Side-chain requirements for a nanobody against a bacterial DUF3791 protein

The site on this bacterial DUF3791 domain-containing protein posed a mixed chemical problem. Its helices presented aromatic and aliphatic side chains among numerous carboxylates, so a binder had to cover nonpolar surface while accommodating charges that are costly to remove from water. All structures and outcomes described here were computed rather than measured, and may not reflect real binding.

Target sequence: MSNDNIIKDIILWQRIGCIAVRLSERLNVSPEEAFDIFYESDTCQRFHNPDTGLYLYGDLYIVDEVIRELQDKQG

Starting nanobody (VHH) sequence: QLQLVESGGGLVQAGGSLRLSCTASGSALLMGWFRQGPGKEREFVASITMPNGITYYVDSVKGRFTISRDNAKNTLYLQMNSLKSEDTAVYYCAAIKFVNGEIEDHWGKGTRVTVSS

The predicted pose of the binder on its target:
Amino acid sequence: MSNDNIIKDIILWQRIGCIAVRLSERLNVSPEEAFDIFYESDTCQRFHNPDTGLYLYGDLYIVDEVIRELQDKQG
Amino acid sequence: QLQLVESGGGLVQAGGSLRLSCTASGSALLMGWFRQGPGKEREFVASITMPNGITYYVDSVKGRFTISRDNAKNTLYLQMNSLKSEDTAVYYCAAIKFVNGEIEDHWGKGTRVTVSS
Repeated sequence: MSNDNIIKDIILWQRIGCIAVRLSERLNVSPEEAFDIFYESDTCQRFHNPDTGLYLYGDLYIVDEVIRELQDKQG
Repeated sequence: QLQLVESGGGLVQAGGSLRLSCTASGSALLMGWFRQGPGKEREFVASITMPNGITYYVDSVKGRFTISRDNAKNTLYLQMNSLKSEDTAVYYCAAIKFVNGEIEDHWGKGTRVTVSS
């Protein structure tokens, strides 16, 4: 057991909220809609998968990844 | 302040099932379950967006646990099937709510689940 793992899980929980708020601002949607968008994204799955390392990046990087994913699906 | 009250914990044999409940005193945008096993750190288990019901699960519980909610009752559920000894933990209900542009996270006191062999 390590304190890093405990801190990681709680920090990630709080980051989900922060990421959704930033995403809602970028997309000009409600926080509720942003939560849904994030949770449906492949970026969210990669964020939670420790093998990807994506969780080590900052909140705005994660938001940019979601936006890039949305843009790729439109094109 | 949002109050979260868990129930449904208990002693169950391996392979068995339990259903946890968490009643909230008001609305939240995101609710979920965390657990802390003996000698271990608290870990994420599952979450659900309250308006639209979008779910996420940690890999170790996929296919065995199901999170759901009843918005009319402000109640969150966790159906736990095929329980294993490593599922033994105190299970905590958690919620995220936005107030004035700030995140508030709220936690219950937990409910104990013990899985015996």

Residues were numbered sequentially along each chain, without an antibody scheme. Each mutant was compared with the template, the best design up to that point.

The first mutation was A to D at position 94, where alanine rested against target W13. Predicted binding weakened relative to the template. The mutant could not be placed reliably, perhaps because a carboxylate was poorly tolerated against the indole ring.

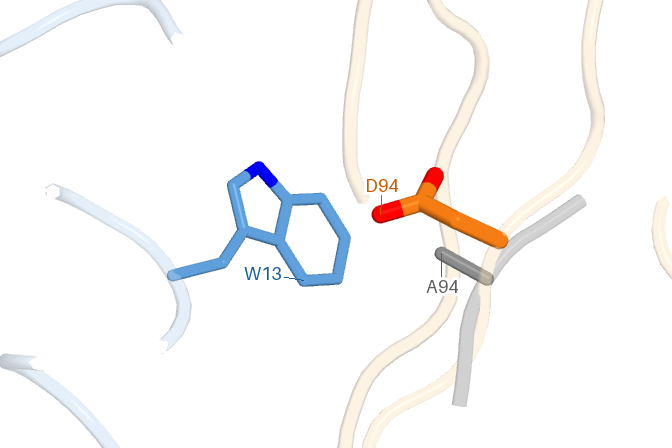
A to D at position 94 near target W13, with the old side chain gray, the new one orange and the target blue. Only one of the repeated predictions is pictured each time, with dashes for its possible hydrogen bonds; the description keeps to bonds found in a majority of the models.

Binder L30, which touched target W13, F35 and Y39, was changed to W. Here the mutation lowered predicted binding. No dependable complex emerged, suggesting that tryptophan was too bulky for the space among these rings.

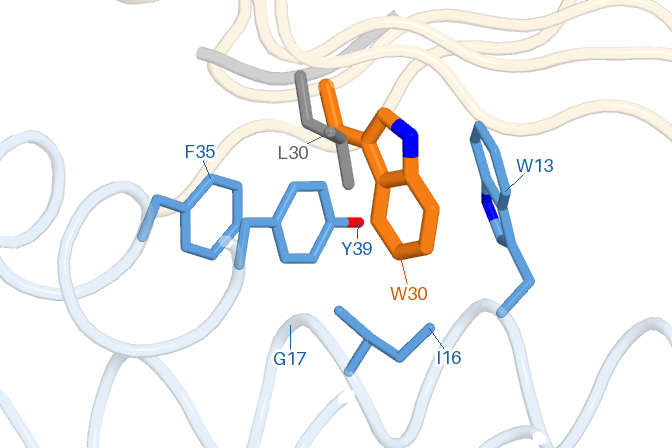
L to W at position 30, with target W13, F35 and Y39.

P to G at position 51 altered a residue with no persistent target contact. Modelled binding improved greatly, and this mutant became the template. Glycine made no lasting contact either, but binder Y56 now met target Q45 and hydrogen-bonded to its backbone. Releasing the proline constraint may have let the loop and adjoining strand settle more favorably.

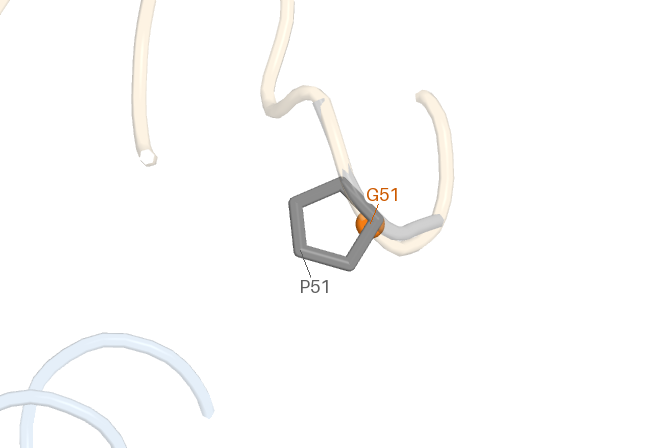
P to G at position 51, with the old binder superimposed on the new pose.

L to A at position 30 shortened a leucine that now contacted target W13, I16, F35 and Y39. The prediction was for much weaker binding. Alanine reached only W13 and F35, and binder A94 lost W13, although binder D105 gained contact with target Q14. The truncation probably left a hydrophobic space unfilled.

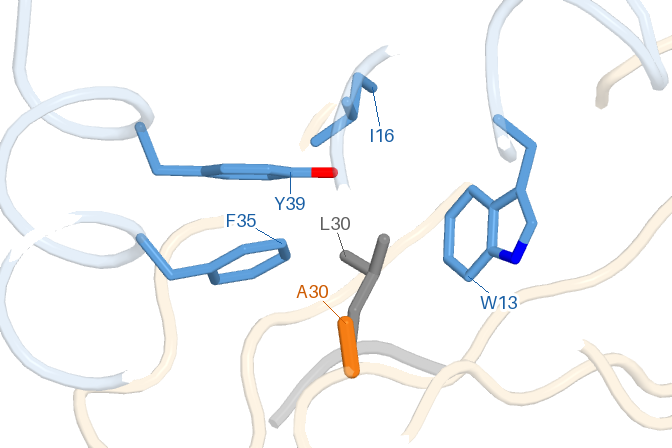
L to A at position 30, with target W13, I16, F35 and Y39.

L to I at position 30 presented an isomer to the same target residues. This lowered computed binding. Isoleucine retained the aromatic contacts but missed I16, suggesting that shape mattered as well as hydrophobic volume.

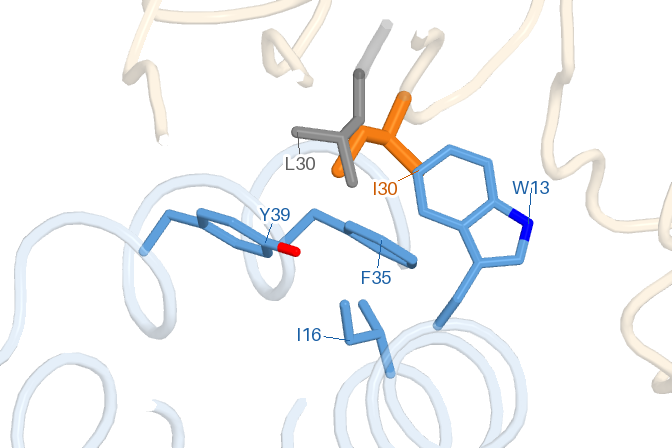
L to I at position 30, with target W13, I16, F35 and Y39.

Y to V at position 56 replaced a tyrosine that lay against target Y39, C44, Q45 and H48 and hydrogen-bonded to the Q45 backbone. Expected binding deteriorated. Valine kept only Y39 and H48, presumably because it lacked the reach of the ring and its hydroxyl.

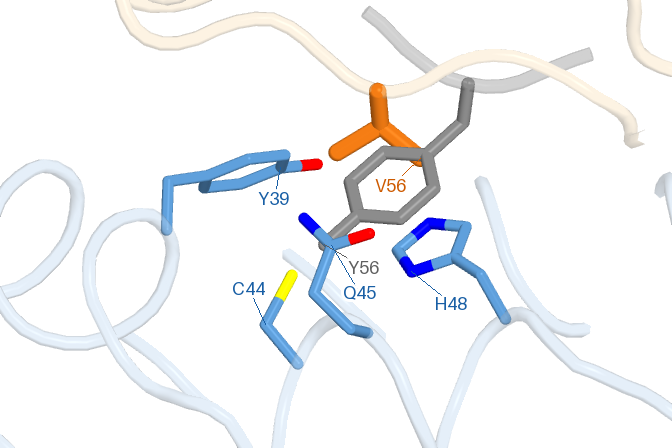
Y to V at position 56, with target Y39, C44, Q45 and H48.

T to I at position 49 changed a residue nestled against target F35 and Y39. Binding was predicted to be far weaker than the template's. The binder's placement became uncertain, so the cause could only be guessed: added bulk, loss of the hydroxyl, or both.

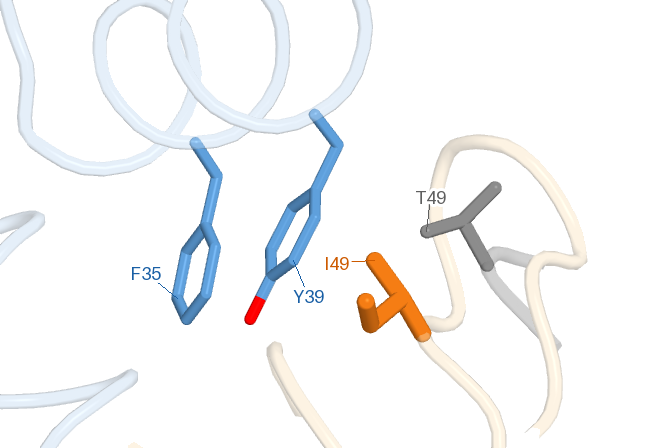
T to I at position 49, with target F35 and Y39.

I to V at position 103 trimmed a side chain facing target G17. Here the mutation raised predicted binding, and it was carried forward. Valine touched the same residue, so the contacts did not explain the gain, though a shorter side chain may have sat more easily against the helix.

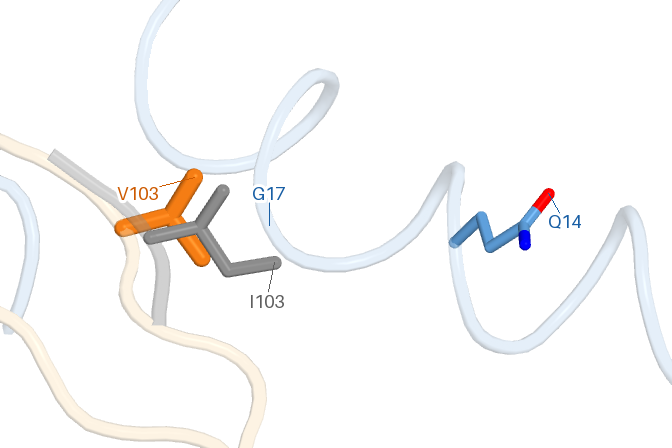
I to V at position 103, with target Q14 and G17.

I to N at position 96 put an amide where isoleucine had touched target W13. Modelled binding deteriorated sharply. Asparagine contacted target W13 and F35, but binder T49 lost F35, and binder F98 lost target G17 and A20. Burying a polar group without a hydrogen bond to the target was a likely cost.

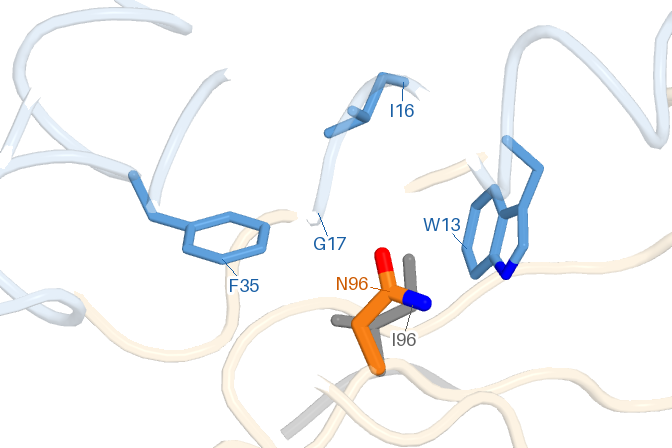
I to N at position 96, with target W13, G17 and F35.

G to Y at position 32 added a ring where glycine had only grazed target W13. Predicted binding was greatly weakened. Tyrosine pressed against W13, while binder L30 and A94 both lost that residue and L30 also lost target I16. The absence of a side chain had apparently left room for the indole.

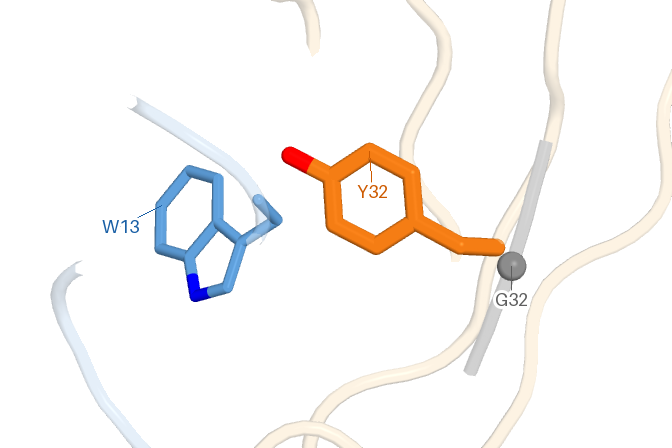
G to Y at position 32, with target W13.

I to Y at position 96 enlarged another neighbor of target W13. This lowered computed binding substantially. Tyrosine touched target W13, Q14 and G17 and hydrogen-bonded to the Q14 and G17 backbones, while binder F44 gained W13 and binder L30 lost target I16. The ring may have disturbed the surrounding fit by more than its new bonds repaid.

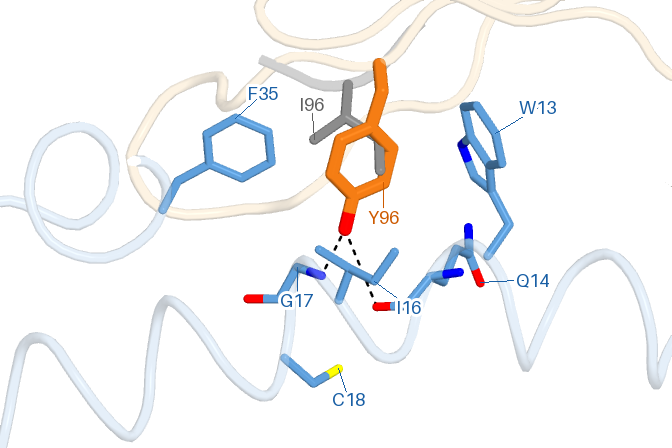
I to Y at position 96, with target W13, Q14 and G17.

F to Y at position 98 added a hydroxyl to a ring lying among target G17, A20, V21, P31 and E32. Binding deteriorated in the prediction. Only the V21 and P31 contacts survived, consistent with a largely nonpolar recess that accommodated the hydroxyl poorly.

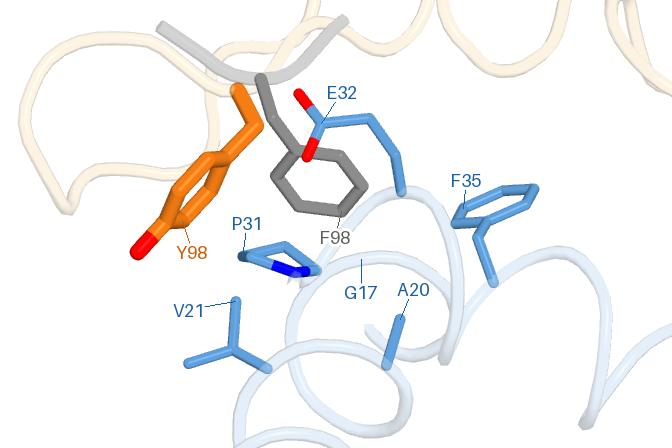
F to Y at position 98, with target G17, A20, V21, P31 and E32.

I to V at position 96 removed a carbon beside target W13. Predicted binding weakened relative to the template. Valine still touched W13, as binder F44 now did, but binder L30 lost target I16. Together with the asparagine and tyrosine mutants, this suggested a need for a nonpolar side chain of isoleucine's size.

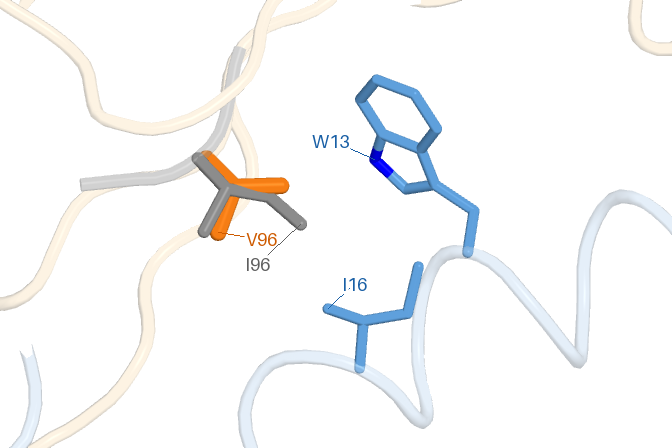
I to V at position 96, with target W13 and I16.

I to F at position 54 replaced a residue resting on target Y39 and E40. Here the mutation lowered expected binding by a wide margin. Phenylalanine kept both partners, while binder F98 lost target E32. The ring may have shifted the binder, but the contacts hardly accounted for so large an effect.

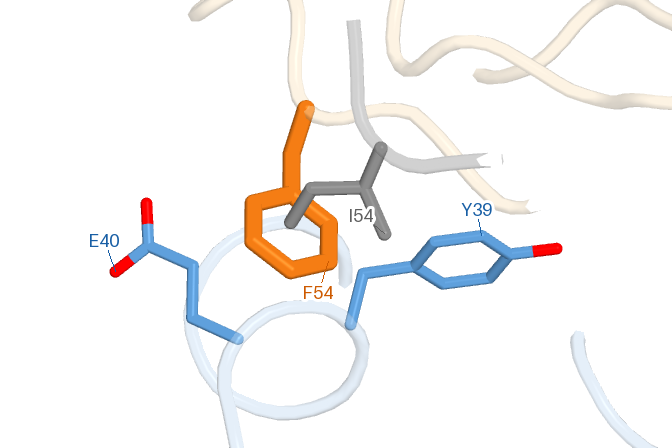
I to F at position 54, with target Y39 and E40.

N to R at position 52 introduced a positive charge where asparagine had hydrogen-bonded to target E40. Modelled binding improved greatly, and the mutant became the template. Arginine formed salt bridges with target E33, D36 and E40, lay against D36 and hydrogen-bonded to it through the binder backbone. Binder S47 and T49 gained hydrogen bonds to target Y39 and D36, respectively. Charge complementarity probably outweighed the accompanying losses: binder L30 left target I16, and binder Y56 gave up target C44 and its bond to Q45.

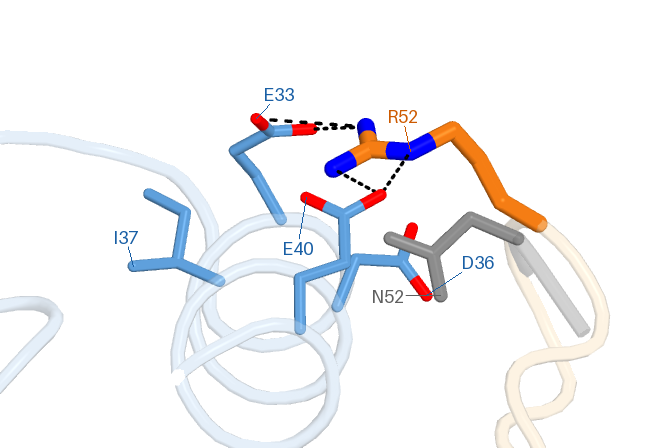
N to R at position 52, with target E33, D36 and E40 and the old binder superimposed on the new pose.

D to S at position 105 removed a charge that had rested against target Q14. Predicted binding was essentially unchanged, and the template kept its aspartate. Serine hydrogen-bonded to Q14, suggesting that this contact did not require a charge.

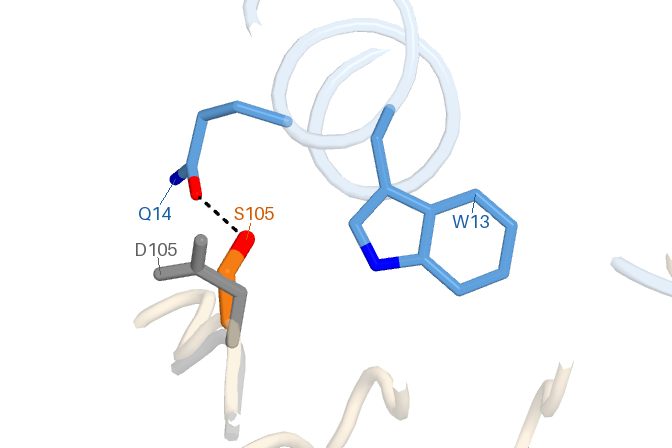
D to S at position 105, with target W13 and Q14.

L to M at position 30 placed an unbranched side chain where leucine touched target W13, F35 and Y39. This sharply lowered computed binding. Methionine kept those partners and added target I16, so the contacts did not explain the loss. As with the other substitutions here, leucine's particular shape may have been hard to replace.

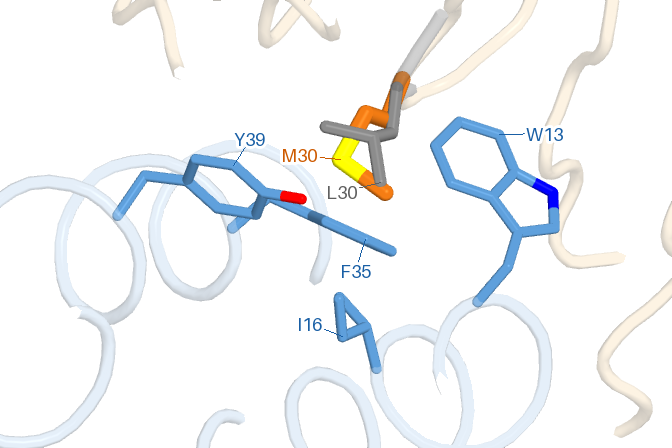
L to M at position 30, with target W13, I16, F35 and Y39.

The best design combined P to G at position 51, N to R at position 52 and I to V at position 103. It was predicted to bind far better than the starting nanobody, with a confidently modelled interface.

Final sequence: QLQLVESGGGLVQAGGSLRLSCTASGSALLMGWFRQGPGKEREFVASITMGRGITYYVDSVKGRFTISRDNAKNTLYLQMNSLKSEDTAVYYCAAIKFVNGEVEDHWGKGTRVTVSS

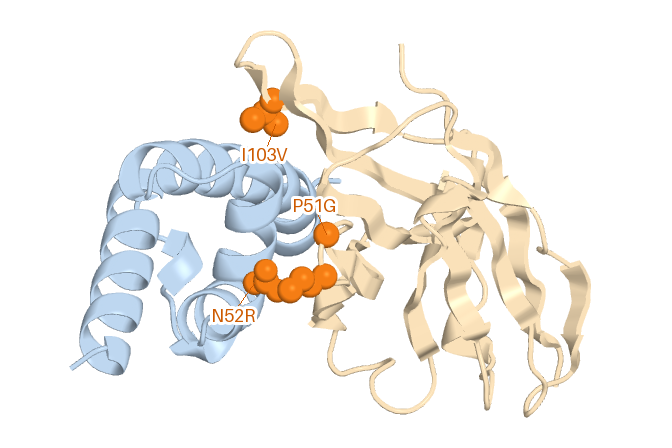
The final complex, with the target pale blue, the binder pale orange and side chains differing from the start as orange spheres.

Overall, the predictions favored a closely fitted nonpolar surface around target W13, F35 and Y39, with leucine at binder position 30, isoleucine at 96, and the small G32 and A94 leaving room for the indole. Around target Y39 they favored threonine at binder position 49, isoleucine at 54 and tyrosine at 56. Binder F98 suited the patch at target V21 and P31, and the compact binder V103 suited target G17 and C18. The acidic stretch of target E33, D36 and E40 was best met by arginine at binder position 52, with glycine preceding it, while position 105 accepted either aspartate or serine. The predictions disfavored new polar groups in the hydrophobic core, extra bulk at binder positions 32, 49, 54 and 96, shorter side chains at 56 and 96, and every tested departure from leucine at 30.